Biochemist: Our target is a cupin domain-containing protein, and the site is a patch of strands and loops. The binder is an antibody Fv, with its heavy chain (HC) and light chain (LC) each numbered sequentially.

The target sequence is: MAAIGNPLSKTTATPNVNAVDAREIPELDPQPRDADGHGYVDFLASDKLSVGLAVWPRGATDHQRPHSEDEVYYVIEGRGTIRVADEDRLVQPGSLIFVGAGVEHRFHDIEDDLRVLVFWAPPHATRS

The starting binder is: VH: QVQLVQSGAEVKKPGASVKVSCKAFGYTSTSKFMHWVRQAPGQGLEWVGWISLSDGEINYAQKFQGRVTMTRDTSISTAYMELSRLRSDDTAVYYCARREIDELTDERKMYWGQGTMVTVSS VL: DIQMTQSPSSVSASVGDRVTIACRASQSVNNYLNWYQQRPGKAPQLLIYAASTLRSGVPSRFSGSGSGTDFTLTINSLQPEDFATYYCQQSFFFTSTFGGGTKLEIK

This is the structural model for those sequences.
Amino acid sequence: MAAIGNPLSKTTATPNVNAVDAREIPELDPQPRDADGHGYVDFLASDKLSVGLAVWPRGATDHQRPHSEDEVYYVIEGRGTIRVADEDRLVQPGSLIFVGAGVEHRFHDIEDDLRVLVFWAPPHATRS
Amino acid sequence: QVQLVQSGAEVKKPGASVKVSCKAFGYTSTSKFMHWVRQAPGQGLEWVGWISLSDGEINYAQKFQGRVTMTRDTSISTAYMELSRLRSDDTAVYYCARREIDELTDERKMYWGQGTMVTVSS
Amino acid sequence: DIQMTQSPSSVSASVGDRVTIACRASQSVNNYLNWYQQRPGKAPQLLIYAASTLRSGVPSRFSGSGSGTDFTLTINSLQPEDFATYYCQQSFFFTSTFGGGTKLEIK
Repeated sequence: MAAIGNPLSKTTATPNVNAVDAREIPELDPQPRDADGHGYVDFLASDKLSVGLAVWPRGATDHQRPHSEDEVYYVIEGRGTIRVADEDRLVQPGSLIFVGAGVEHRFHDIEDDLRVLVFWAPPHATRS
Repeated sequence: QVQLVQSGAEVKKPGASVKVSCKAFGYTSTSKFMHWVRQAPGQGLEWVGWISLSDGEINYAQKFQGRVTMTRDTSISTAYMELSRLRSDDTAVYYCARREIDELTDERKMYWGQGTMVTVSS
Repeated sequence: DIQMTQSPSSVSASVGDRVTIACRASQSVNNYLNWYQQRPGKAPQLLIYAASTLRSGVPSRFSGSGSGTDFTLTINSLQPEDFATYYCQQSFFFTSTFGGGTKLEIK
């Protein structure tokens, strides 16, 4: 039951028989980065939810498409704006945003490098 | 509080174009979308489109694709809607509208311009 | 663009009545559904957003319910100032759509 997308994970799938599955977010570095410097890593999953970390540098363009999953964003670092449907909201460290399945959304006007936890239900599908 | 002031009534012939302006006064929040909505006499509301005042992104209703152009001039807090190849069934009151979001309370408020009557007749 | 269907198109009612107006979307709009009131000669005013959240200052006799494709606006104990036309609007997609409206007339 290893976390999906752990960048340091190699191959051992030996389950941790302890109930706790804990991660240190400051040590994660989403790779690879695209031409705009955006990176994403899924690092924790179960059959009902998954968690990833996304980064967007200042000035990056968020090209995401609507997802079939519900999402929650939690902003760890940075500043910018999120567009959900026809509404914009400023985001900053501590911002928590729910995005319902299928609704169009993107970050824009990224003023400081964004580092954002992403929670998915059901687990993030890497296809489209 | 926000006030939206639109340009005055227009009378046009079929085939012409009309450009309606909407100037915003007062403090506006982060959500910087200007919507355009029309209402023909005795009819319901019809969404025309919106423009983001922050980055200029546009979205038009399918019915108006190819005939509507929305622009903005952020230096004077003004949005514009231009409708071309006018026909008699474009006769309507055209409203600009803006939804404001209070970021502390998550409340929405809606502000409307006074409306601009556009009459298309031969 | 999605279609928004309101019913009924008009209703006659008396002060004190309970009125229910339906709105159906041609595909799911989750809870991204707004209700507006338009009095004659005036611009529309937002009553309800997010399907069921009353805008501050709207009387509690108004309520909204539903999600997905089927939504309802209810007015309890109708007052003289409630005679107006009511519109639903989806804001789930980047493009938006109004319903055809429901005219509420005094009996």

Structural biologist: Every structure and binding outcome here is computed, with nothing measured. Each mutant is compared with the best design so far, the template.

Biochemist: Tell me plainly whether LC F93G helps or harms predicted binding.

Structural biologist: It helps, and becomes the template. In CDR-L3, the phenylalanine only grazes target E104, while glycine lightly brushes A85, D86 and E104. Those contacts explain little; perhaps shedding an underused ring lets the loop settle.

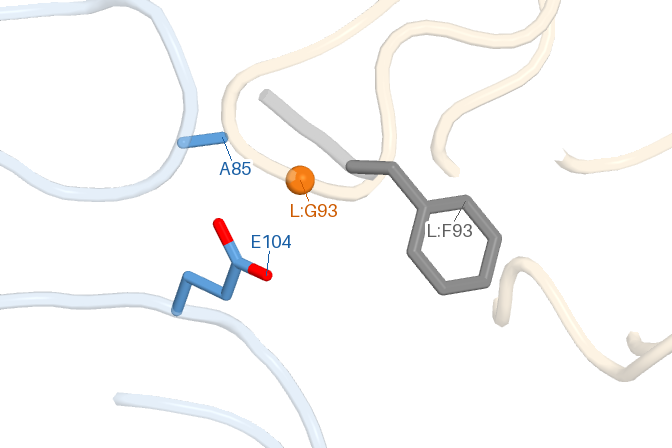
LC F93G beside target A85 and E104, with the old side chain gray, the new one orange and target residues blue. In every panel, a dashed line is a polar contact in that particular model; a bond that most other predictions lack is treated as absent in the text.

Biochemist: Does HC R108G strengthen binding?

Structural biologist: No, predicted binding gets far weaker. This CDR-H3 arginine forms a salt bridge with target E87, despite the nearby positive charge of target R89. With glycine, the binder cannot be placed reliably, so blaming the lost charge is an inference.

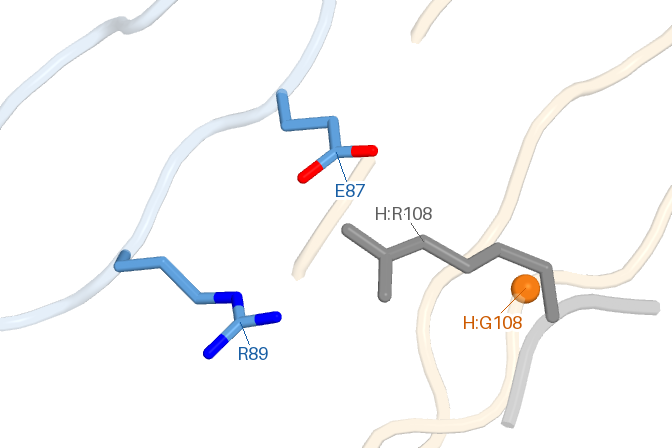
HC R108G with target E87 and R89.

Biochemist: How does HC I101Y compare with the template in affinity?

Structural biologist: It is predicted to match closely, so isoleucine stays. In CDR-H3, isoleucine rests against target E87. Tyrosine keeps that contact and adds packing and a hydrogen bond with target R89. However, HC D106 loses its salt bridge to R89 and HC T30 leaves target L90, so gains and losses may cancel.

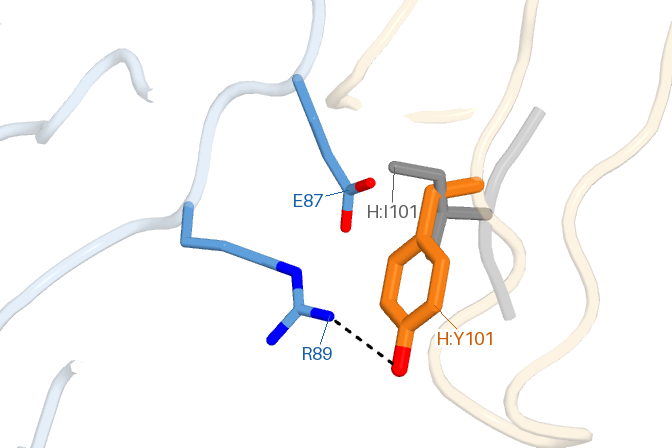
HC I101Y with target E87 and R89.

Biochemist: If we introduce HC R99K, should we expect improvement?

Structural biologist: Yes, improvement is expected, and the swap is carried forward. Both side chains form salt bridges from CDR-H3 to target D86 and E87. Lysine also packs against E87, and LC F94 gains contact with target H105. The slimmer cation may fit these acids more comfortably.

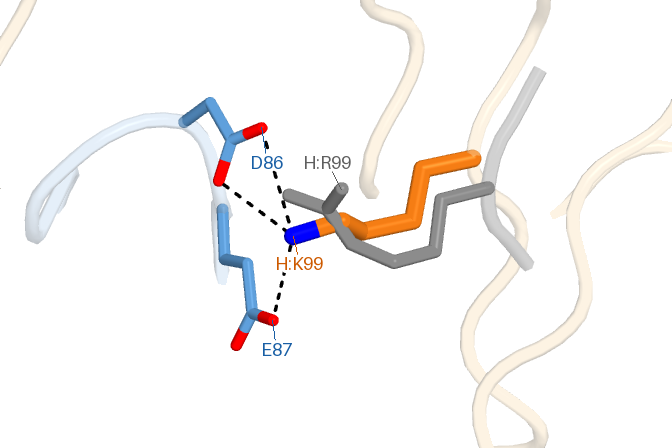
HC R99K with target D86 and E87.

Biochemist: Does HC S31N + LC N30L help or harm?

Structural biologist: It helps predicted binding, and both swaps join the template. In CDR-H1, asparagine keeps serine's hydrogen bond to the target D88 backbone, while its packing shifts from D88 to E87. In CDR-L1, leucine trades a hydrogen bond to the target A101 backbone for packing against G100. Neither swap can take the credit alone.

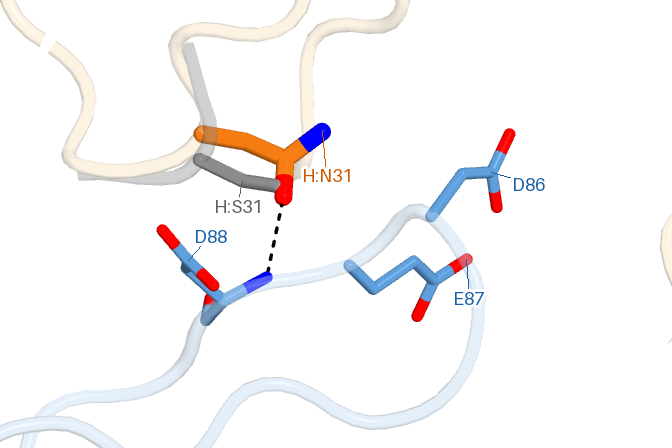
HC S31N with target D86, E87 and D88.

Biochemist: Does HC N31W make binding stronger?

Structural biologist: No, modelled binding weakens. Tryptophan lies against target D88 and L90, but gives up asparagine's backbone hydrogen bond and E87 contact. HC T30 also loses target L90. HC W50 and K99 gain packing on target D86, apparently too little to compensate.

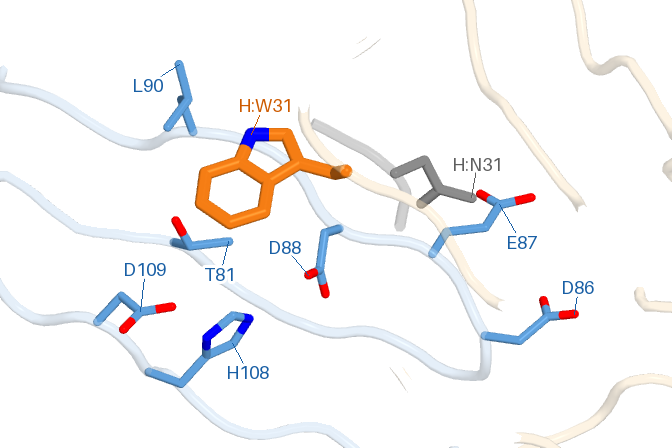
HC N31W with target residues including D86, E87, D88 and L90.

Biochemist: How does LC F92I measure up to the template?

Structural biologist: Its predicted affinity falls short. The CDR-L3 phenylalanine covers target G102 and V103, whereas isoleucine reaches only V103. Glycine leaves its backbone accessible, and a flat ring probably covers that surface better than a shorter, branched side chain.

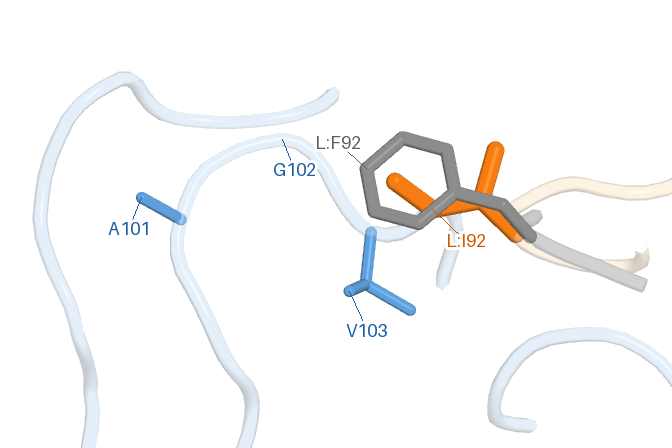
LC F92I with target A101, G102 and V103.

Biochemist: Should we expect HC S52L to improve the binder?

Structural biologist: No, expect a large decline. This CDR-H2 serine hydrogen-bonds to target R83. Leucine has no hydroxyl and only skims target R83, D88 and H108. HC D55 also loses its salt bridges to target R83 and R106, suggesting that nonpolar bulk disrupts the surrounding polar network.

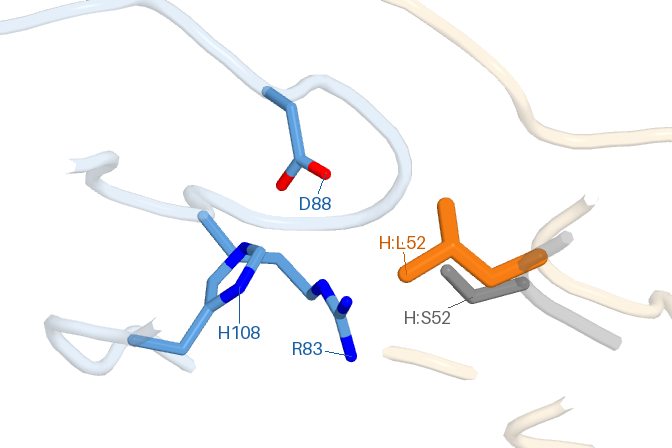
HC S52L with target R83, D88 and H108.

Biochemist: Plainly, does HC R108L help or harm?

Structural biologist: It harms predicted binding greatly. Leucine cannot replace the salt bridge to target E87 and finds no lasting contact. HC D106 loses its bridge to target R89, HC T30 leaves target L90, and HC K99 stops packing against target E87, although HC W50 and K99 gain packing on target D86. Hydrophobic bulk seems a poor substitute for charge here.

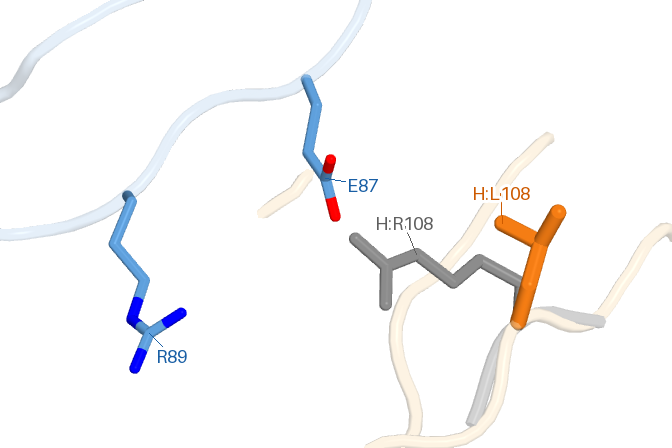
HC R108L with target E87 and R89.

Biochemist: Does HC R108S + LC L30F strengthen binding?

Structural biologist: No, it is predicted to be far weaker. In the template, HC R108 pairs with target E87 and LC L30 touches target G100. The mutant's placement is too uncertain to describe new contacts. Losing the charge would fit the earlier results, but the phenylalanine's effect cannot be separated out.

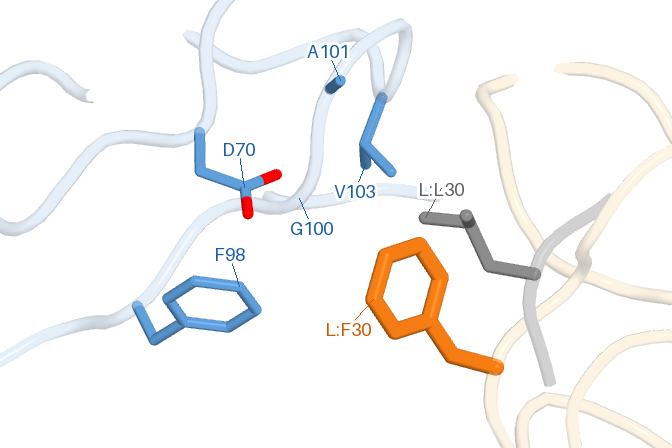
LC L30F with target residues including G100, A101 and V103.

Biochemist: I would like to know how HC T30W + HC K99N compares with the template.

Structural biologist: It falls far short in computed affinity. The CDR-H1 threonine touches target L90, while tryptophan finds no stable partner. Asparagine loses lysine's salt bridges to target D86 and E87, merely grazing E87. Lost charge pairing is a plausible cause, though either swap could contribute.

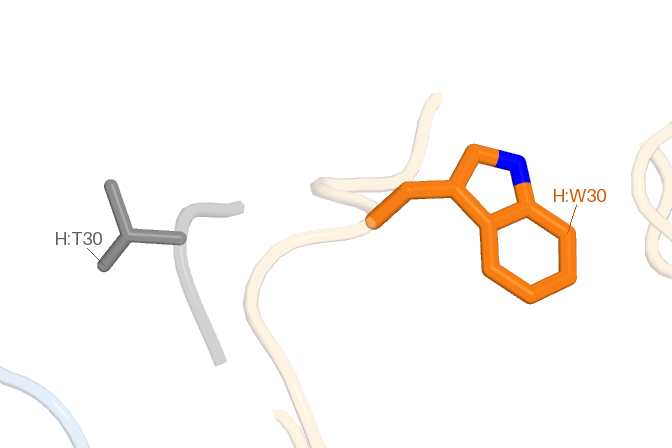
HC T30W, with the old binder laid onto the new pose and no target residue close enough to draw.

Biochemist: If we introduce HC N31Y, should the binder improve?

Structural biologist: No, expect a decline. Tyrosine hydrogen-bonds to target T81 and packs against T81 and D88, but loses the D88 backbone bond and E87 contact. As with tryptophan here, HC T30 leaves target L90 while HC W50 and K99 gain packing on target D86. A small polar residue that reaches the backbone seems preferable to a large ring.

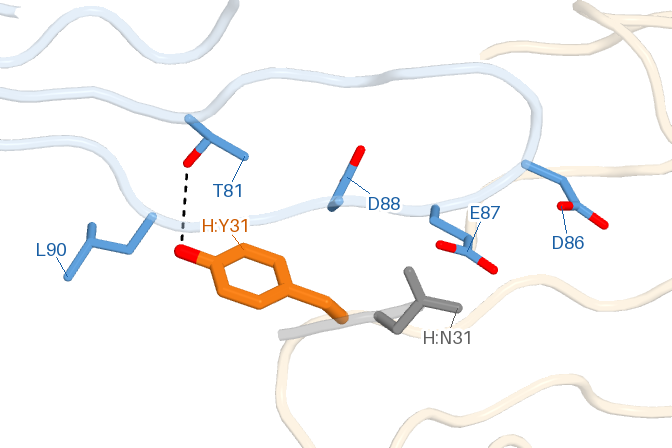
HC N31Y with target T81, D86, E87, D88 and L90.

Biochemist: Is HC F33I a help or a harm?

Structural biologist: A help, by prediction, and it enters the template. The CDR-H1 phenylalanine touches target R83, D86, E87 and D88, and isoleucine retains only R83 and D86. However, HC T30 gains target D88 and R89, and HC W50 gains target R83. The smaller side chain may let its neighbours settle closer.

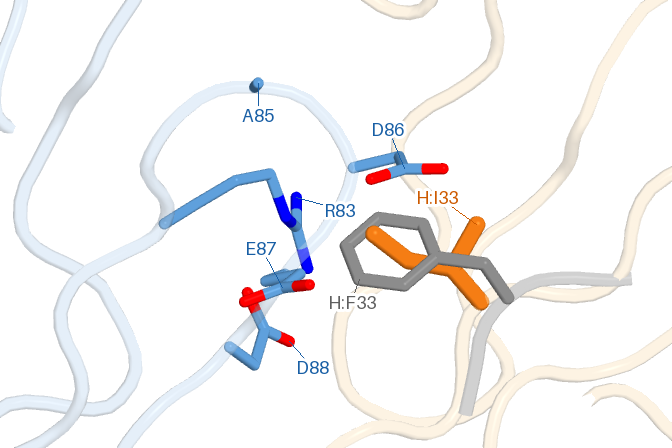
HC F33I with target R83, A85, D86, E87 and D88.

Biochemist: Does HC R108K tighten binding?

Structural biologist: No, predicted binding stays about the same, and the template keeps arginine. Lysine preserves the salt bridge to target E87, adds packing there, and still sits near the like charge of target R89. Set beside glycine and leucine, it suggests that positive charge is what this position needs.

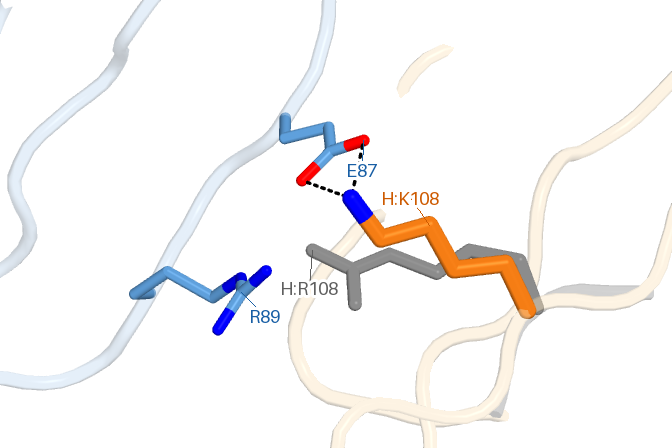
HC R108K with target E87 and R89.

Biochemist: Where does HC I33W stand against the template?

Structural biologist: Far below it in predicted affinity. Tryptophan touches target R83 and D86 as isoleucine does, and contacts appear elsewhere, including hydrogen bonds to target D88 and D109. But HC H35 loses its hydrogen bond and packing with target D86, and HC D55 leaves target H108. Crowding would fit the order of isoleucine, then phenylalanine, with tryptophan well behind isoleucine too.

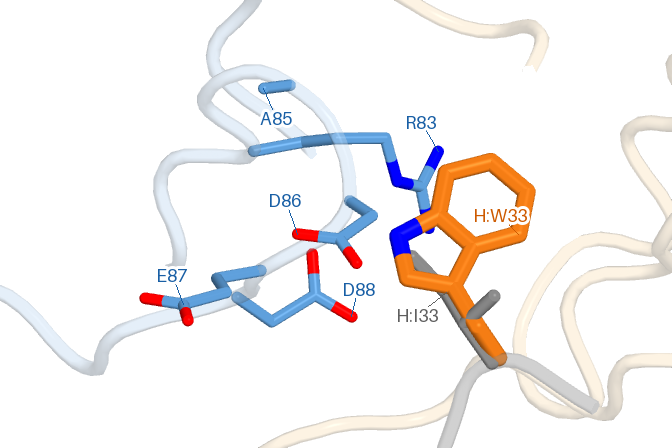
HC I33W with target R83, A85, D86, E87 and D88.

Biochemist: Would you expect an improvement from HC T30I?

Structural biologist: No, expect no meaningful change, so threonine stays. Both branched side chains rest against target D88, R89 and L90, which suggests that shape matters more here than the hydroxyl.

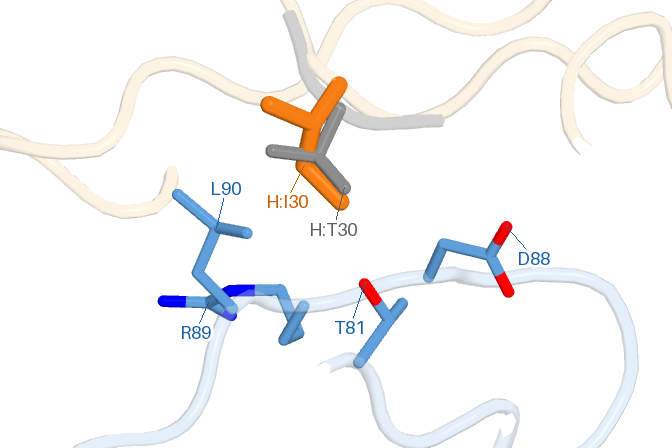
HC T30I with target T81, D88, R89 and L90.

Biochemist: Tell me whether HC D106T helps or harms.

Structural biologist: Neither, really, in the predictions, and aspartate stays. Its salt bridge from CDR-H3 to target R89 disappears, and threonine makes no persistent contact. That bridge seems dispensable, perhaps because pairing the charges barely repays the cost of removing their water.

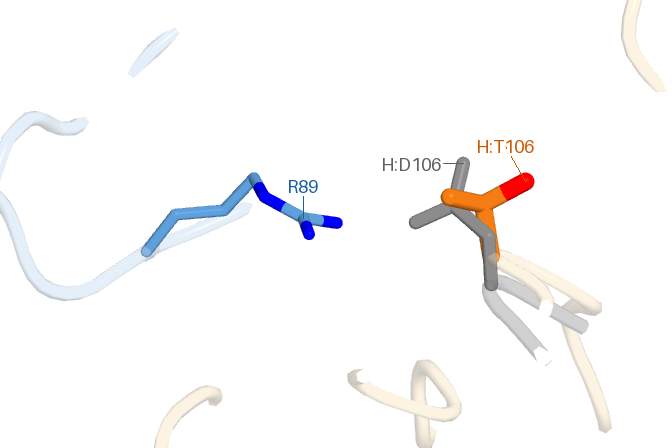
HC D106T with target R89.

Biochemist: Which design comes out best overall?

Structural biologist: The one carrying HC S31N + HC F33I + HC R99K + LC N30L + LC F93G. It is predicted to bind far better than the start, and its interface is modelled with confidence.

Its sequence is: VH: QVQLVQSGAEVKKPGASVKVSCKAFGYTSTNKIMHWVRQAPGQGLEWVGWISLSDGEINYAQKFQGRVTMTRDTSISTAYMELSRLRSDDTAVYYCARKEIDELTDERKMYWGQGTMVTVSS VL: DIQMTQSPSSVSASVGDRVTIACRASQSVLNYLNWYQQRPGKAPQLLIYAASTLRSGVPSRFSGSGSGTDFTLTINSLQPEDFATYYCQQSFGFTSTFGGGTKLEIK

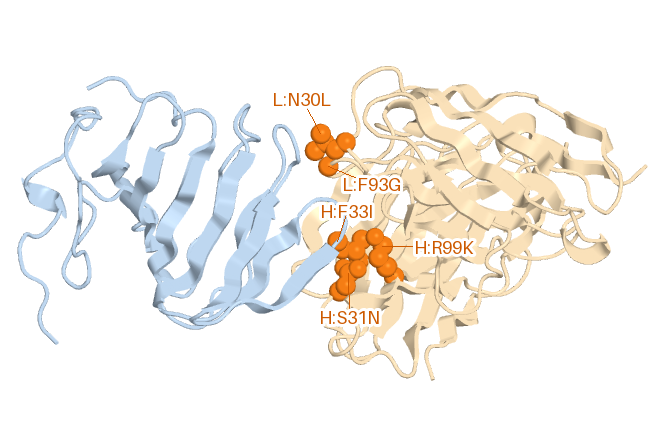
The whole final complex, with the target pale blue, the binder pale orange and side chains that differ from the start as orange spheres.

Biochemist: So what does this target want from a binder?

Structural biologist: The predictions favor matched charges. Target D86 and E87 suit positive side chains, preferably lysine at HC 99 and either arginine or lysine at HC 108. Target R83 and R106 pair with the acidic HC D55 and E57. Hydrogen bonds support this arrangement, from HC S52 to target R83, HC H35 to target D86, and HC N31 to the target backbone at D86 and D88.

Around that polar core, they favor a compact hydrophobic residue at HC 33, a ring at LC 92 over target G102 and V103, and glycine over phenylalanine at LC 93. LC L30, Y32 and F94 also cover the target's loops, though no mutant isolates their contributions. HC 30, 101 and 106 each tolerate the single swap tried alone.

The predictions argue against removing the positive charge at HC 108, and probably HC 99, placing large rings at HC 31 or 33, or putting nonpolar bulk at HC 52. Extra contacts from a bigger side chain are a poor trade when they cost the surrounding hydrogen bonds and salt bridges.